Target: Peptidase, from *Pseudomonas* (the sequence may be one domain of it).

Target sequence: MNEKSPQKESAVDMAFIGKQEGASITRGYVPLADKSQSGVTIATGFDIGQQSNLDMLRADLRDRLTPYLHLKGADAKAFLQKHPLEISVADAKAIDDAYETQFIHTLMTKYDKATSLLFAKLPTERVIPFADLPAGVQTAIASVAFQYGDLATRTPIFWGQVTQRKWADAIATLEDFHDIYHDRRKAEAALMRADKPADDRSNS

Starting binder, a minibinder of 82 residues: MEELFEEFKEDLKEYVRENQVKSEKFFHIIIRYYLDKLNIDESSFDLDDFFFDLKRKESKEEAEKFIDKYLDKFKEKVLKER

Backbone model:
Amino acid sequence: MNEKSPQKESAVDMAFIGKQEGASITRGYVPLADKSQSGVTIATGFDIGQQSNLDMLRADLRDRLTPYLHLKGADAKAFLQKHPLEISVADAKAIDDAYETQFIHTLMTKYDKATSLLFAKLPTERVIPFADLPAGVQTAIASVAFQYGDLATRTPIFWGQVTQRKWADAIATLEDFHDIYHDRRKAEAALMRADKPADDRSNS
Amino acid sequence: MEELFEEFKEDLKEYVRENQVKSEKFFHIIIRYYLDKLNIDESSFDLDDFFFDLKRKESKEEAEKFIDKYLDKFKEKVLKER
Repeated sequence: MNEKSPQKESAVDMAFIGKQEGASITRGYVPLADKSQSGVTIATGFDIGQQSNLDMLRADLRDRLTPYLHLKGADAKAFLQKHPLEISVADAKAIDDAYETQFIHTLMTKYDKATSLLFAKLPTERVIPFADLPAGVQTAIASVAFQYGDLATRTPIFWGQVTQRKWADAIATLEDFHDIYHDRRKAEAALMRADKPADDRSNS
Repeated sequence: MEELFEEFKEDLKEYVRENQVKSEKFFHIIIRYYLDKLNIDESSFDLDDFFFDLKRKESKEEAEKFIDKYLDKFKEKVLKER
């Protein structure tokens, strides 16, 4: 087995995703604390309580946020009331940048593994890594993933379509996604349609 | 249904009162929670339509009145589609 080439940088348009995600906040809060498992949330929807770890953050931010890690719901709210969390605009941006970088890296790794496994039994088919997809396709997939997290678990139909290169099917799924984000889904579908790869396996 | 719709309105209004509508993501969480509890298809709710008007309200009081009016209209729509 030859060593894999270094992972190519993503072409994800973070400006597109930033417009869809909304404003970054500097004061921690817990949405629906009595009715959800949300933790202390800050920046652009960075839910500290839901993170496995904070290793993506530089040491001072990690130390600052660690007390809120794994706290959820009413426990998170009670702790936040006793220990208010306020950060600078610059720190909120640093959290956003670090999370986005780690998130895209994780998404690319999961995509490449999934598509490699799917195409391992198809010797005439080339495996196409995430970073080799057209930028609009990368951006659409990433934008859905920023909202839904683990696409394999949360949106398995869409994940299956994009990892199998069923692009027309994926576009149709975005256009009839059945969630509250009508304009965002349409914008994602338009990105994918404009950059749709010639190698479309939707009829396979 | 009426009780959950009143809770839905109150949770949105409480968020406006406490957080001054600085991040749409928190409204997403509230909206999706209540659509699920009410067993309403998410496609029935247009988030961008809701925020277009909400963001243009000049006071918390106007935003709260808008939330009441918008959700009452949405409730009527959903009930007629039953």

Every structure below, and every statement that one variant ranks above, below or level with another as a binder, is a computed estimate; nothing here has been measured.

## S23G, R32V and D41N

Three swaps go into the starting design together. In the binder, S23 lies in a loop, lightly touching the target's A23 and I25. R32, on helix 2, lies against the target's I180 and Y181. D41, in another loop, grazes the target's H178. What happens when all three side chains lose size or charge at once?

The variant ranks level with the starting design, which remains the running best. G23 keeps its light touch, V32 still meets I180 but loses Y181, and N41 has no steady contact. Nearby, the binder's E24 gains contact with the target's G22 and a side-chain H-bond to the backbone of A23, while K25 lets go of G45. Gains and losses may roughly cancel, but with three swaps together, no single effect can be read.

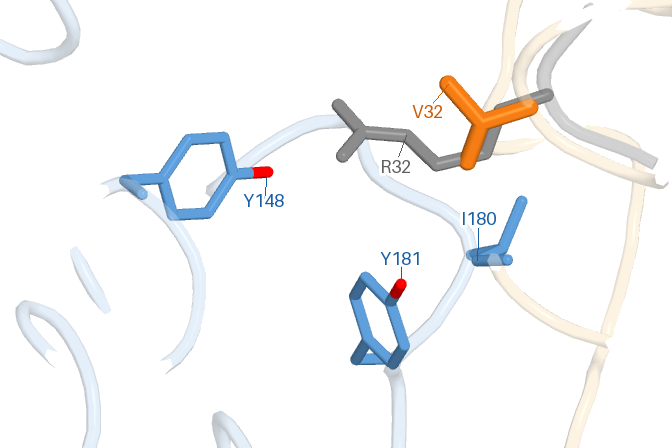
R32V, with the old side chain in gray, the new one in orange and the target's I180, Y181 and Y148 in blue. In every panel, a dashed line is a polar contact in that particular model; some don't hold up in repeat predictions, and the text doesn't count them.

## D11Q

The binder's D11, on helix 1, lies against the target's L32 and forms a salt bridge with K35. Q11 is polar and only a little longer, but carries no charge. Is polarity enough here?

The variant ranks far lower, and the running best stands. The prediction no longer settles on a trustworthy placement of the binder, so there are no new contacts to read. The likely reason is charge: neutral glutamine cannot form a salt bridge with K35.

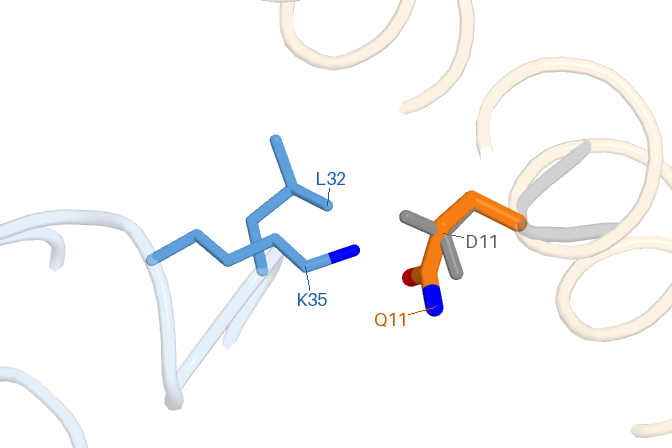
D11Q laid onto the earlier design's pose, with the target's L32 and K35.

## D11H

The same D11, with the same salt bridge to K35 and the same contact with L32, now becomes histidine. This side chain has an aromatic ring and is either neutral or positively charged. Can it stand in for aspartate?

It ranks far lower, so the running best is unchanged. Again the binder has no dependable predicted position. As with glutamine, the inference is that a negative charge is missing opposite K35; histidine cannot supply one in either of its forms.

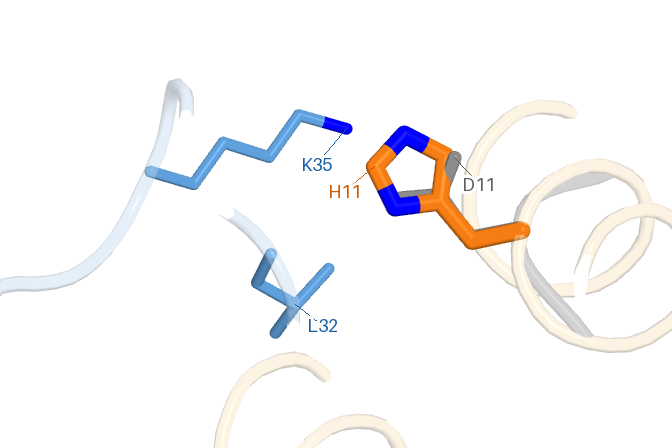
D11H laid onto the earlier design's pose, with the target's L32 and K35.

## E24N

E24 sits at the start of the binder's helix 2 and has no steady contact with the target in the running best. The swap makes it shorter and removes its negative charge. Does a residue that touches so little matter?

This variant ranks higher and becomes the running best, so N24 is carried forward. The new side chain only grazes the target's E21. One possible reason is that neutral asparagine sits more easily than glutamate beside another glutamate, though so light a contact does not fully explain the gain.

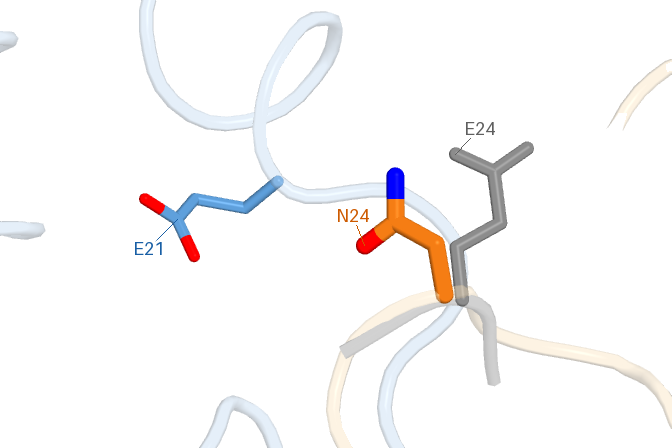
E24N beside the target's E21.

## S43K

S43, in the loop before helix 3, lies against the target's H178, and its backbone H-bonds to H182. Lysine is much longer and positively charged, but any residue here has a backbone that could make that bond. Does the swap hold?

The variant ranks far lower, and the running best keeps S43. The binder's placement is too uncertain for contacts to be listed. The cause stays open: the H-bond to H182 does not depend on the serine side chain, so its loss is not an obvious result of the swap.

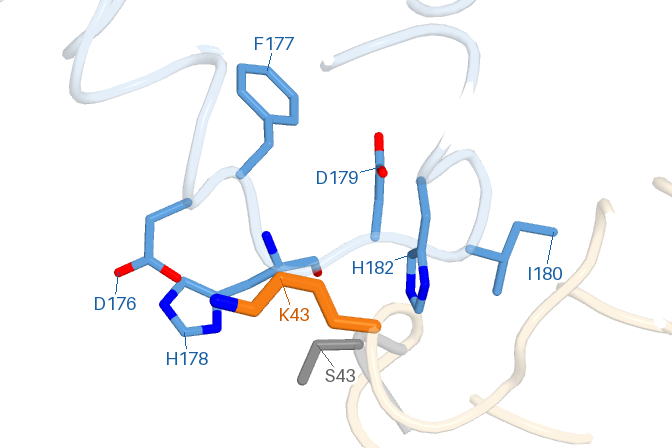
S43K laid onto the earlier design's pose, with the target's D176, F177, H178, D179, I180 and H182.

## E7R, S23G and K25I

Three swaps come together again. The binder's E7, on helix 1, lightly touches the target's K35. S23 H-bonds through its side chain to the backbone of the target's A23. K25, on helix 2, forms a salt bridge with the target's E21. The replacements are a positive charge, a bare glycine and an oily isoleucine. What should the sum be?

The variant ranks far lower and is not carried forward. No reliable pose remains from which to read contacts. Charge offers a plausible joint reason: R7 would bring a positive charge toward K35, and I25 cannot pair with E21. The trial does not show which swap does the harm.

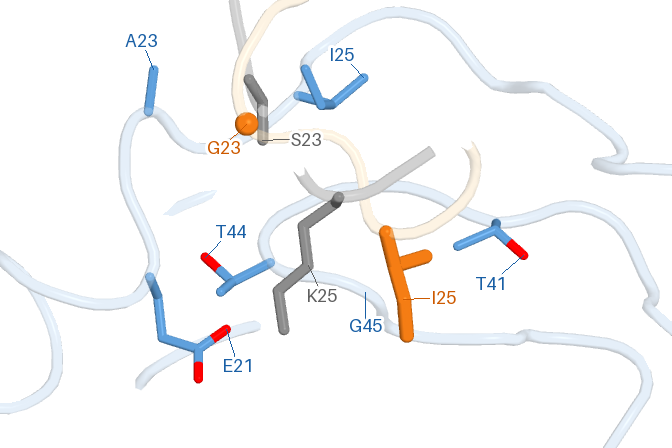
K25I and S23G laid onto the earlier design's pose, with the target's E21, A23, I25, T41, T44 and G45.

## F26G

F26, on the binder's helix 2, covers a good deal of the target: I25, Y29, P31 and T41. Glycine removes the entire aromatic side chain, and it is usually a poor helix former. What is the price of giving up so much contact?

There is none in the prediction: the variant ranks far higher and becomes the running best, with G26 carried forward. G26 itself only brushes Y29 and P31. Around it, the binder's E7 gains a salt bridge with K35, S23 an H-bond to Y29, and K25 a side-chain H-bond to the backbone of G45. In exchange, K25 loses its salt bridge with E21, and H28 its H-bond to Y181. A likely reading is that the bulky ring kept its neighbors from settling, so its own contacts cost more than they gave.

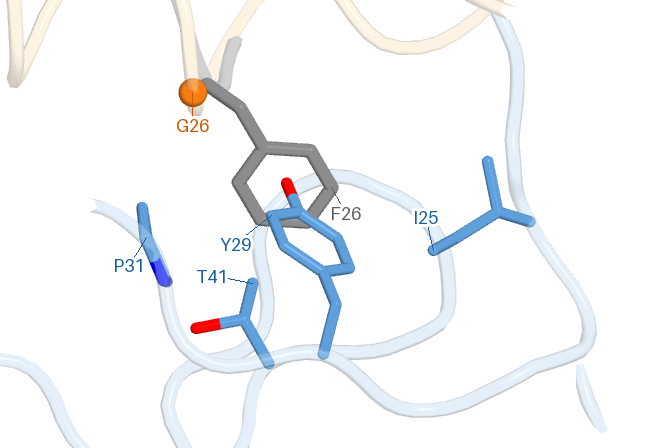
F26G, with the target's I25, Y29, P31 and T41.

## K22G, H28E and D48E

K22, in a binder loop, slightly touches the target's A23. H28, on helix 2, lies against Y181. D48, on helix 3, H-bonds through its side chain to the backbone of D183 and packs there too, despite the like charge of D183's own side chain. What do a glycine and two glutamates do in their places?

The variant ranks higher, and all three swaps join the running best. G22 forms a backbone-to-backbone H-bond with A23. E28 stays against Y181 and adds an H-bond to it. E48 now H-bonds to the backbone of H182, D183 and R184 and also packs on Y181, though the like charge near D183 remains. Elsewhere, N24 gains a side-chain H-bond to the backbone of Q20, K25 loses its bond to G45, and I31 leaves I180. Glutamate's extra length over aspartate may explain the wider reach at 48, but the gain belongs to the three swaps jointly.

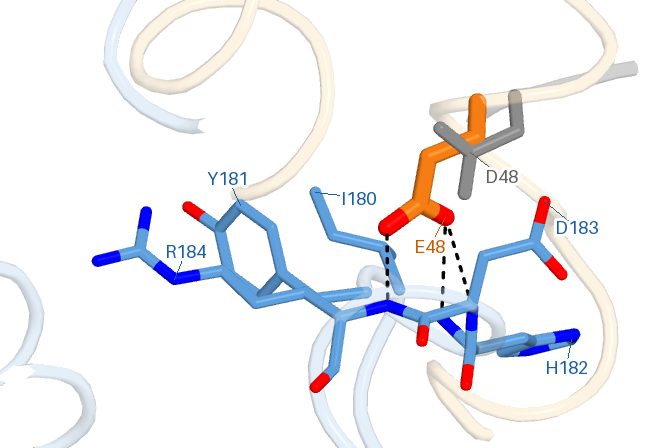
D48E, with the target's I180, Y181, H182, D183 and R184.

## K65E

K65 is on the binder's helix 4 and has no steady contact with the target. The swap reverses its charge. Can that be felt at the interface?

The variant ranks level, and the running best keeps K65. E65 has no steady contact either. The simplest inference is that the position lies too far from the target for its charge to matter much.

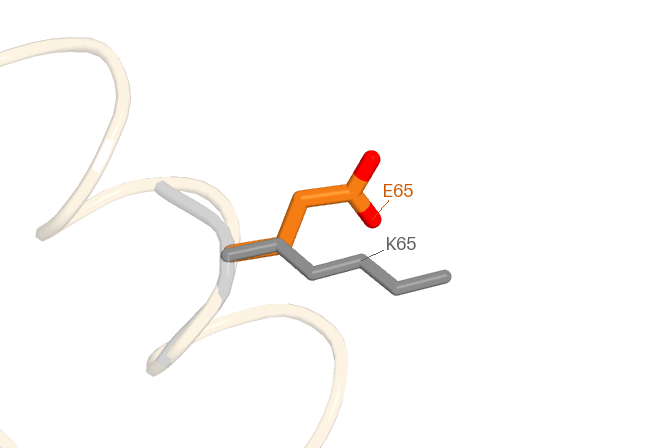
K65E, where no target residue is close enough to be drawn.

## L47F

L47, on helix 3, packs against the target's I180 and Y181, and shares a backbone-to-backbone H-bond with I180. Phenylalanine is also oily, but larger and aromatic. Does the extra surface help?

It ranks level, so L47 stays in the running best. F47 keeps every one of the old contacts, probably because both side chains are large and hydrophobic. Farther off, E18 gains a salt bridge with K77, N24 trades its side-chain bond to the backbone of E21 for a backbone-to-backbone one, and R32 comes near the like charge of R154. E7 loses K35, and S23 loses Y29.

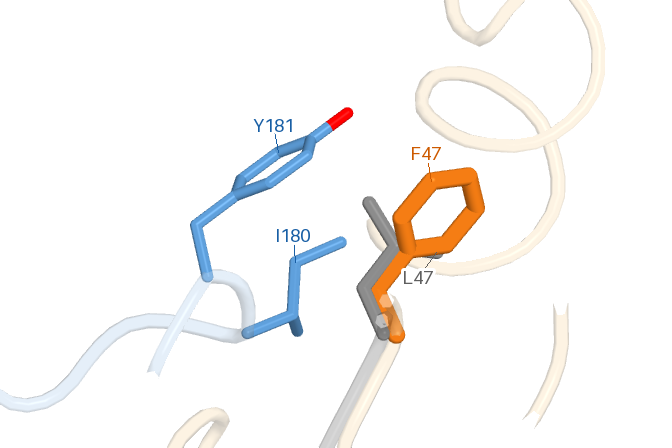
L47F, with the target's I180 and Y181.

## S43K, on the newer background

This swap returns, but the running best now also carries G22, G26, E28 and E48. S43 still packs on H178, with its backbone H-bonded to H182. Does lysine fare as it did before?

This time the variant ranks level, and S43 is kept. K43 holds both old contacts and adds a salt bridge with the target's D176, while the binder's D41 gains an H-bond to H178. Opposite charges account for the new pair, but it brings no predicted advantage. Nor do the contacts explain the difference from the earlier result; the changed background may make the binder more tolerant here.

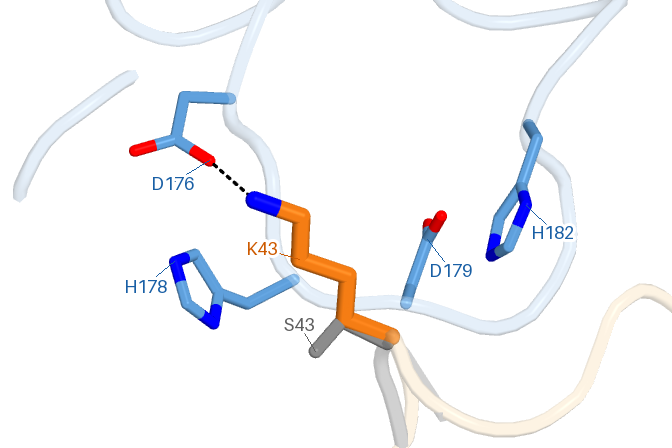
S43K, with the target's D176, H178, D179 and H182.

## D11H, on the newer background

D11 also comes up again, still against L32 and still in its salt bridge with K35. If the newer background can change the fate of one swap, can it rescue histidine here?

It does not: the variant ranks far lower, and D11 stays. Once more the predicted binder has no settled position. The earlier inference still fits, since histidine cannot offer K35 a negative charge.

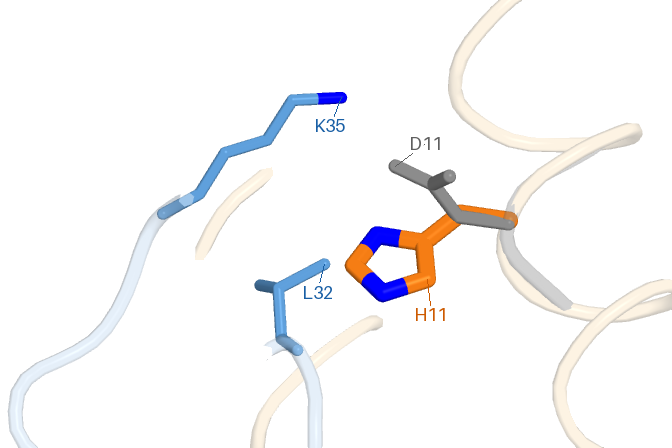
D11H laid onto the earlier design's pose, with the target's L32 and K35.

## E42Q

E42, in a binder loop, lies against the target's D179 and I180. Glutamine has nearly the same size and shape but no charge. Is the charge doing any work?

The variant ranks level, and the running best keeps E42. Q42 stays on D179 but leaves I180, and the binder's R32 loses both its H-bond to Y148 and its packing there. E42 has no salt bridge to lose, which may be why neutralizing it matters so little.

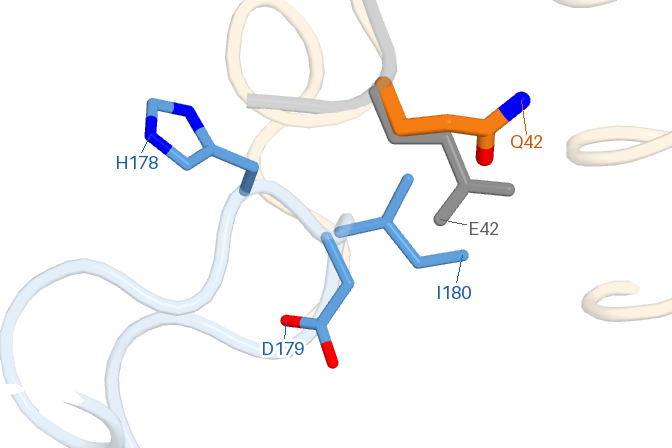
E42Q, with the target's H178, D179 and I180.

## F52K

F52 is on helix 3, without steady contact to the target. The swap replaces a large oily ring with a charged chain. Does the interface notice?

The variant ranks level and is not carried forward. K52 touches nothing on the target. Even so, E18 gains a salt bridge with K77, R32 gains one with D179, and N24 packs on Y181, while E7 loses K35, S23 loses Y29, and N24 loses the backbone of E21. Several of these shifts also appear with L47F, so they may reflect variation between predictions more than the swap itself.

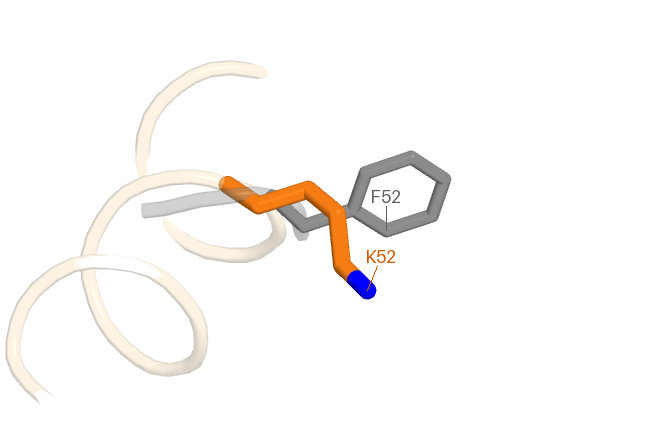
F52K, where no target residue is close enough to be drawn.

## G22E

G22 shares a backbone-to-backbone H-bond with the target's A23. Glutamate adds a long, charged side chain at this loop position. Does the bond survive, and does the new chain contribute?

The bond survives, but the variant ranks level, and G22 stays. E22 makes no steady side-chain contact. E18 gains K77, I31 returns to I180, and R32 pairs with D179, while E7 loses K35, S23 loses Y29, and N24 loses the backbone of E21. The likely reason for the tie is that the key contact here belongs to the backbone, which both residues have.

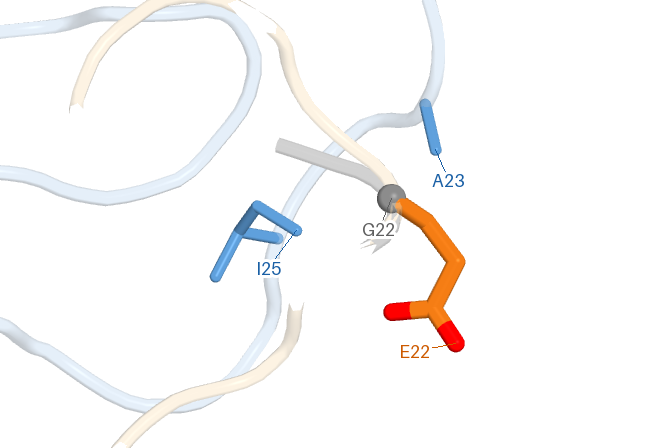
G22E, with the target's A23 and I25.

## Where the swaps lead

The last running best, and so the best design overall, carries K22G, E24N, F26G, H28E and D48E. It is predicted to rank far higher than the starting design.

Final binder sequence: MEELFEEFKEDLKEYVRENQVGSNKGFEIIIRYYLDKLNIDESSFDLEDFFFDLKRKESKEEAEKFIDKYLDKFKEKVLKER

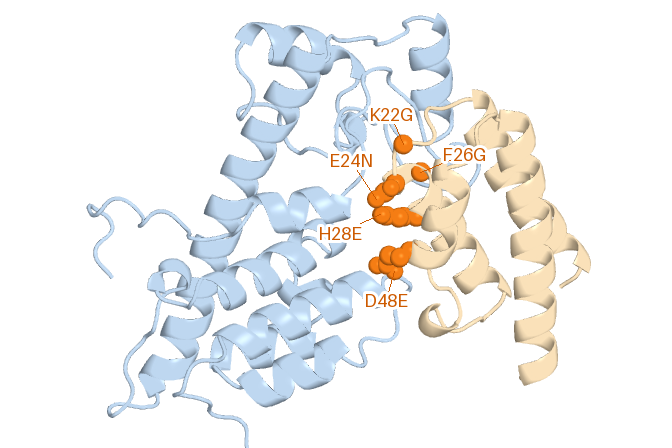
The whole final complex, with the target in pale blue, the binder in pale orange, and the side chains that differ from the start as orange spheres.

## What this target wants from a binder

The clearest demand is at binder position 11. The predictions favor a negative charge facing the target's K35: glutamine and histidine both rank far lower, and histidine does so on two backgrounds. An acid at 7 can also pair with K35, but that bridge comes and goes without a change in rank. Arginine there appears only in a failed group of three, which is a reason for caution, not proof.

Position 26 favors smallness. Its phenylalanine has many contacts, yet glycine ranks far higher, so contact count is a poor guide when a bulky side chain may crowd its neighbors. At 24, neutral asparagine is favored over glutamate near the target's E21.

Along the target's stretch from H178 to R184, the predictions favor a large hydrophobic residue at 47, where leucine and phenylalanine rank level, and backbone bonding at 43. Glutamates at 28 and 48 look promising against Y181 and the backbone of H182 to R184, but they arrive together with K22G, so their separate worth is unknown. At 22, the backbone bond to A23 seems to matter more than the side chain, since glycine and glutamate tie.

The final model also places I29, I30 and Y33 against the target's P31, L32 and K35, and F45 against I180. These hydrophobic and aromatic contacts look sensible to keep, though no swap tests them. Positions 52 and 65 do not touch the target, and the single swaps tried there leave the rank unchanged.

What the predictions advise against is losing the negative charge at 11 and restoring bulk at 26. Lysine at 43 deserves care: it ranks far lower on one background and level on another, a reminder that a swap is judged together with the design around it.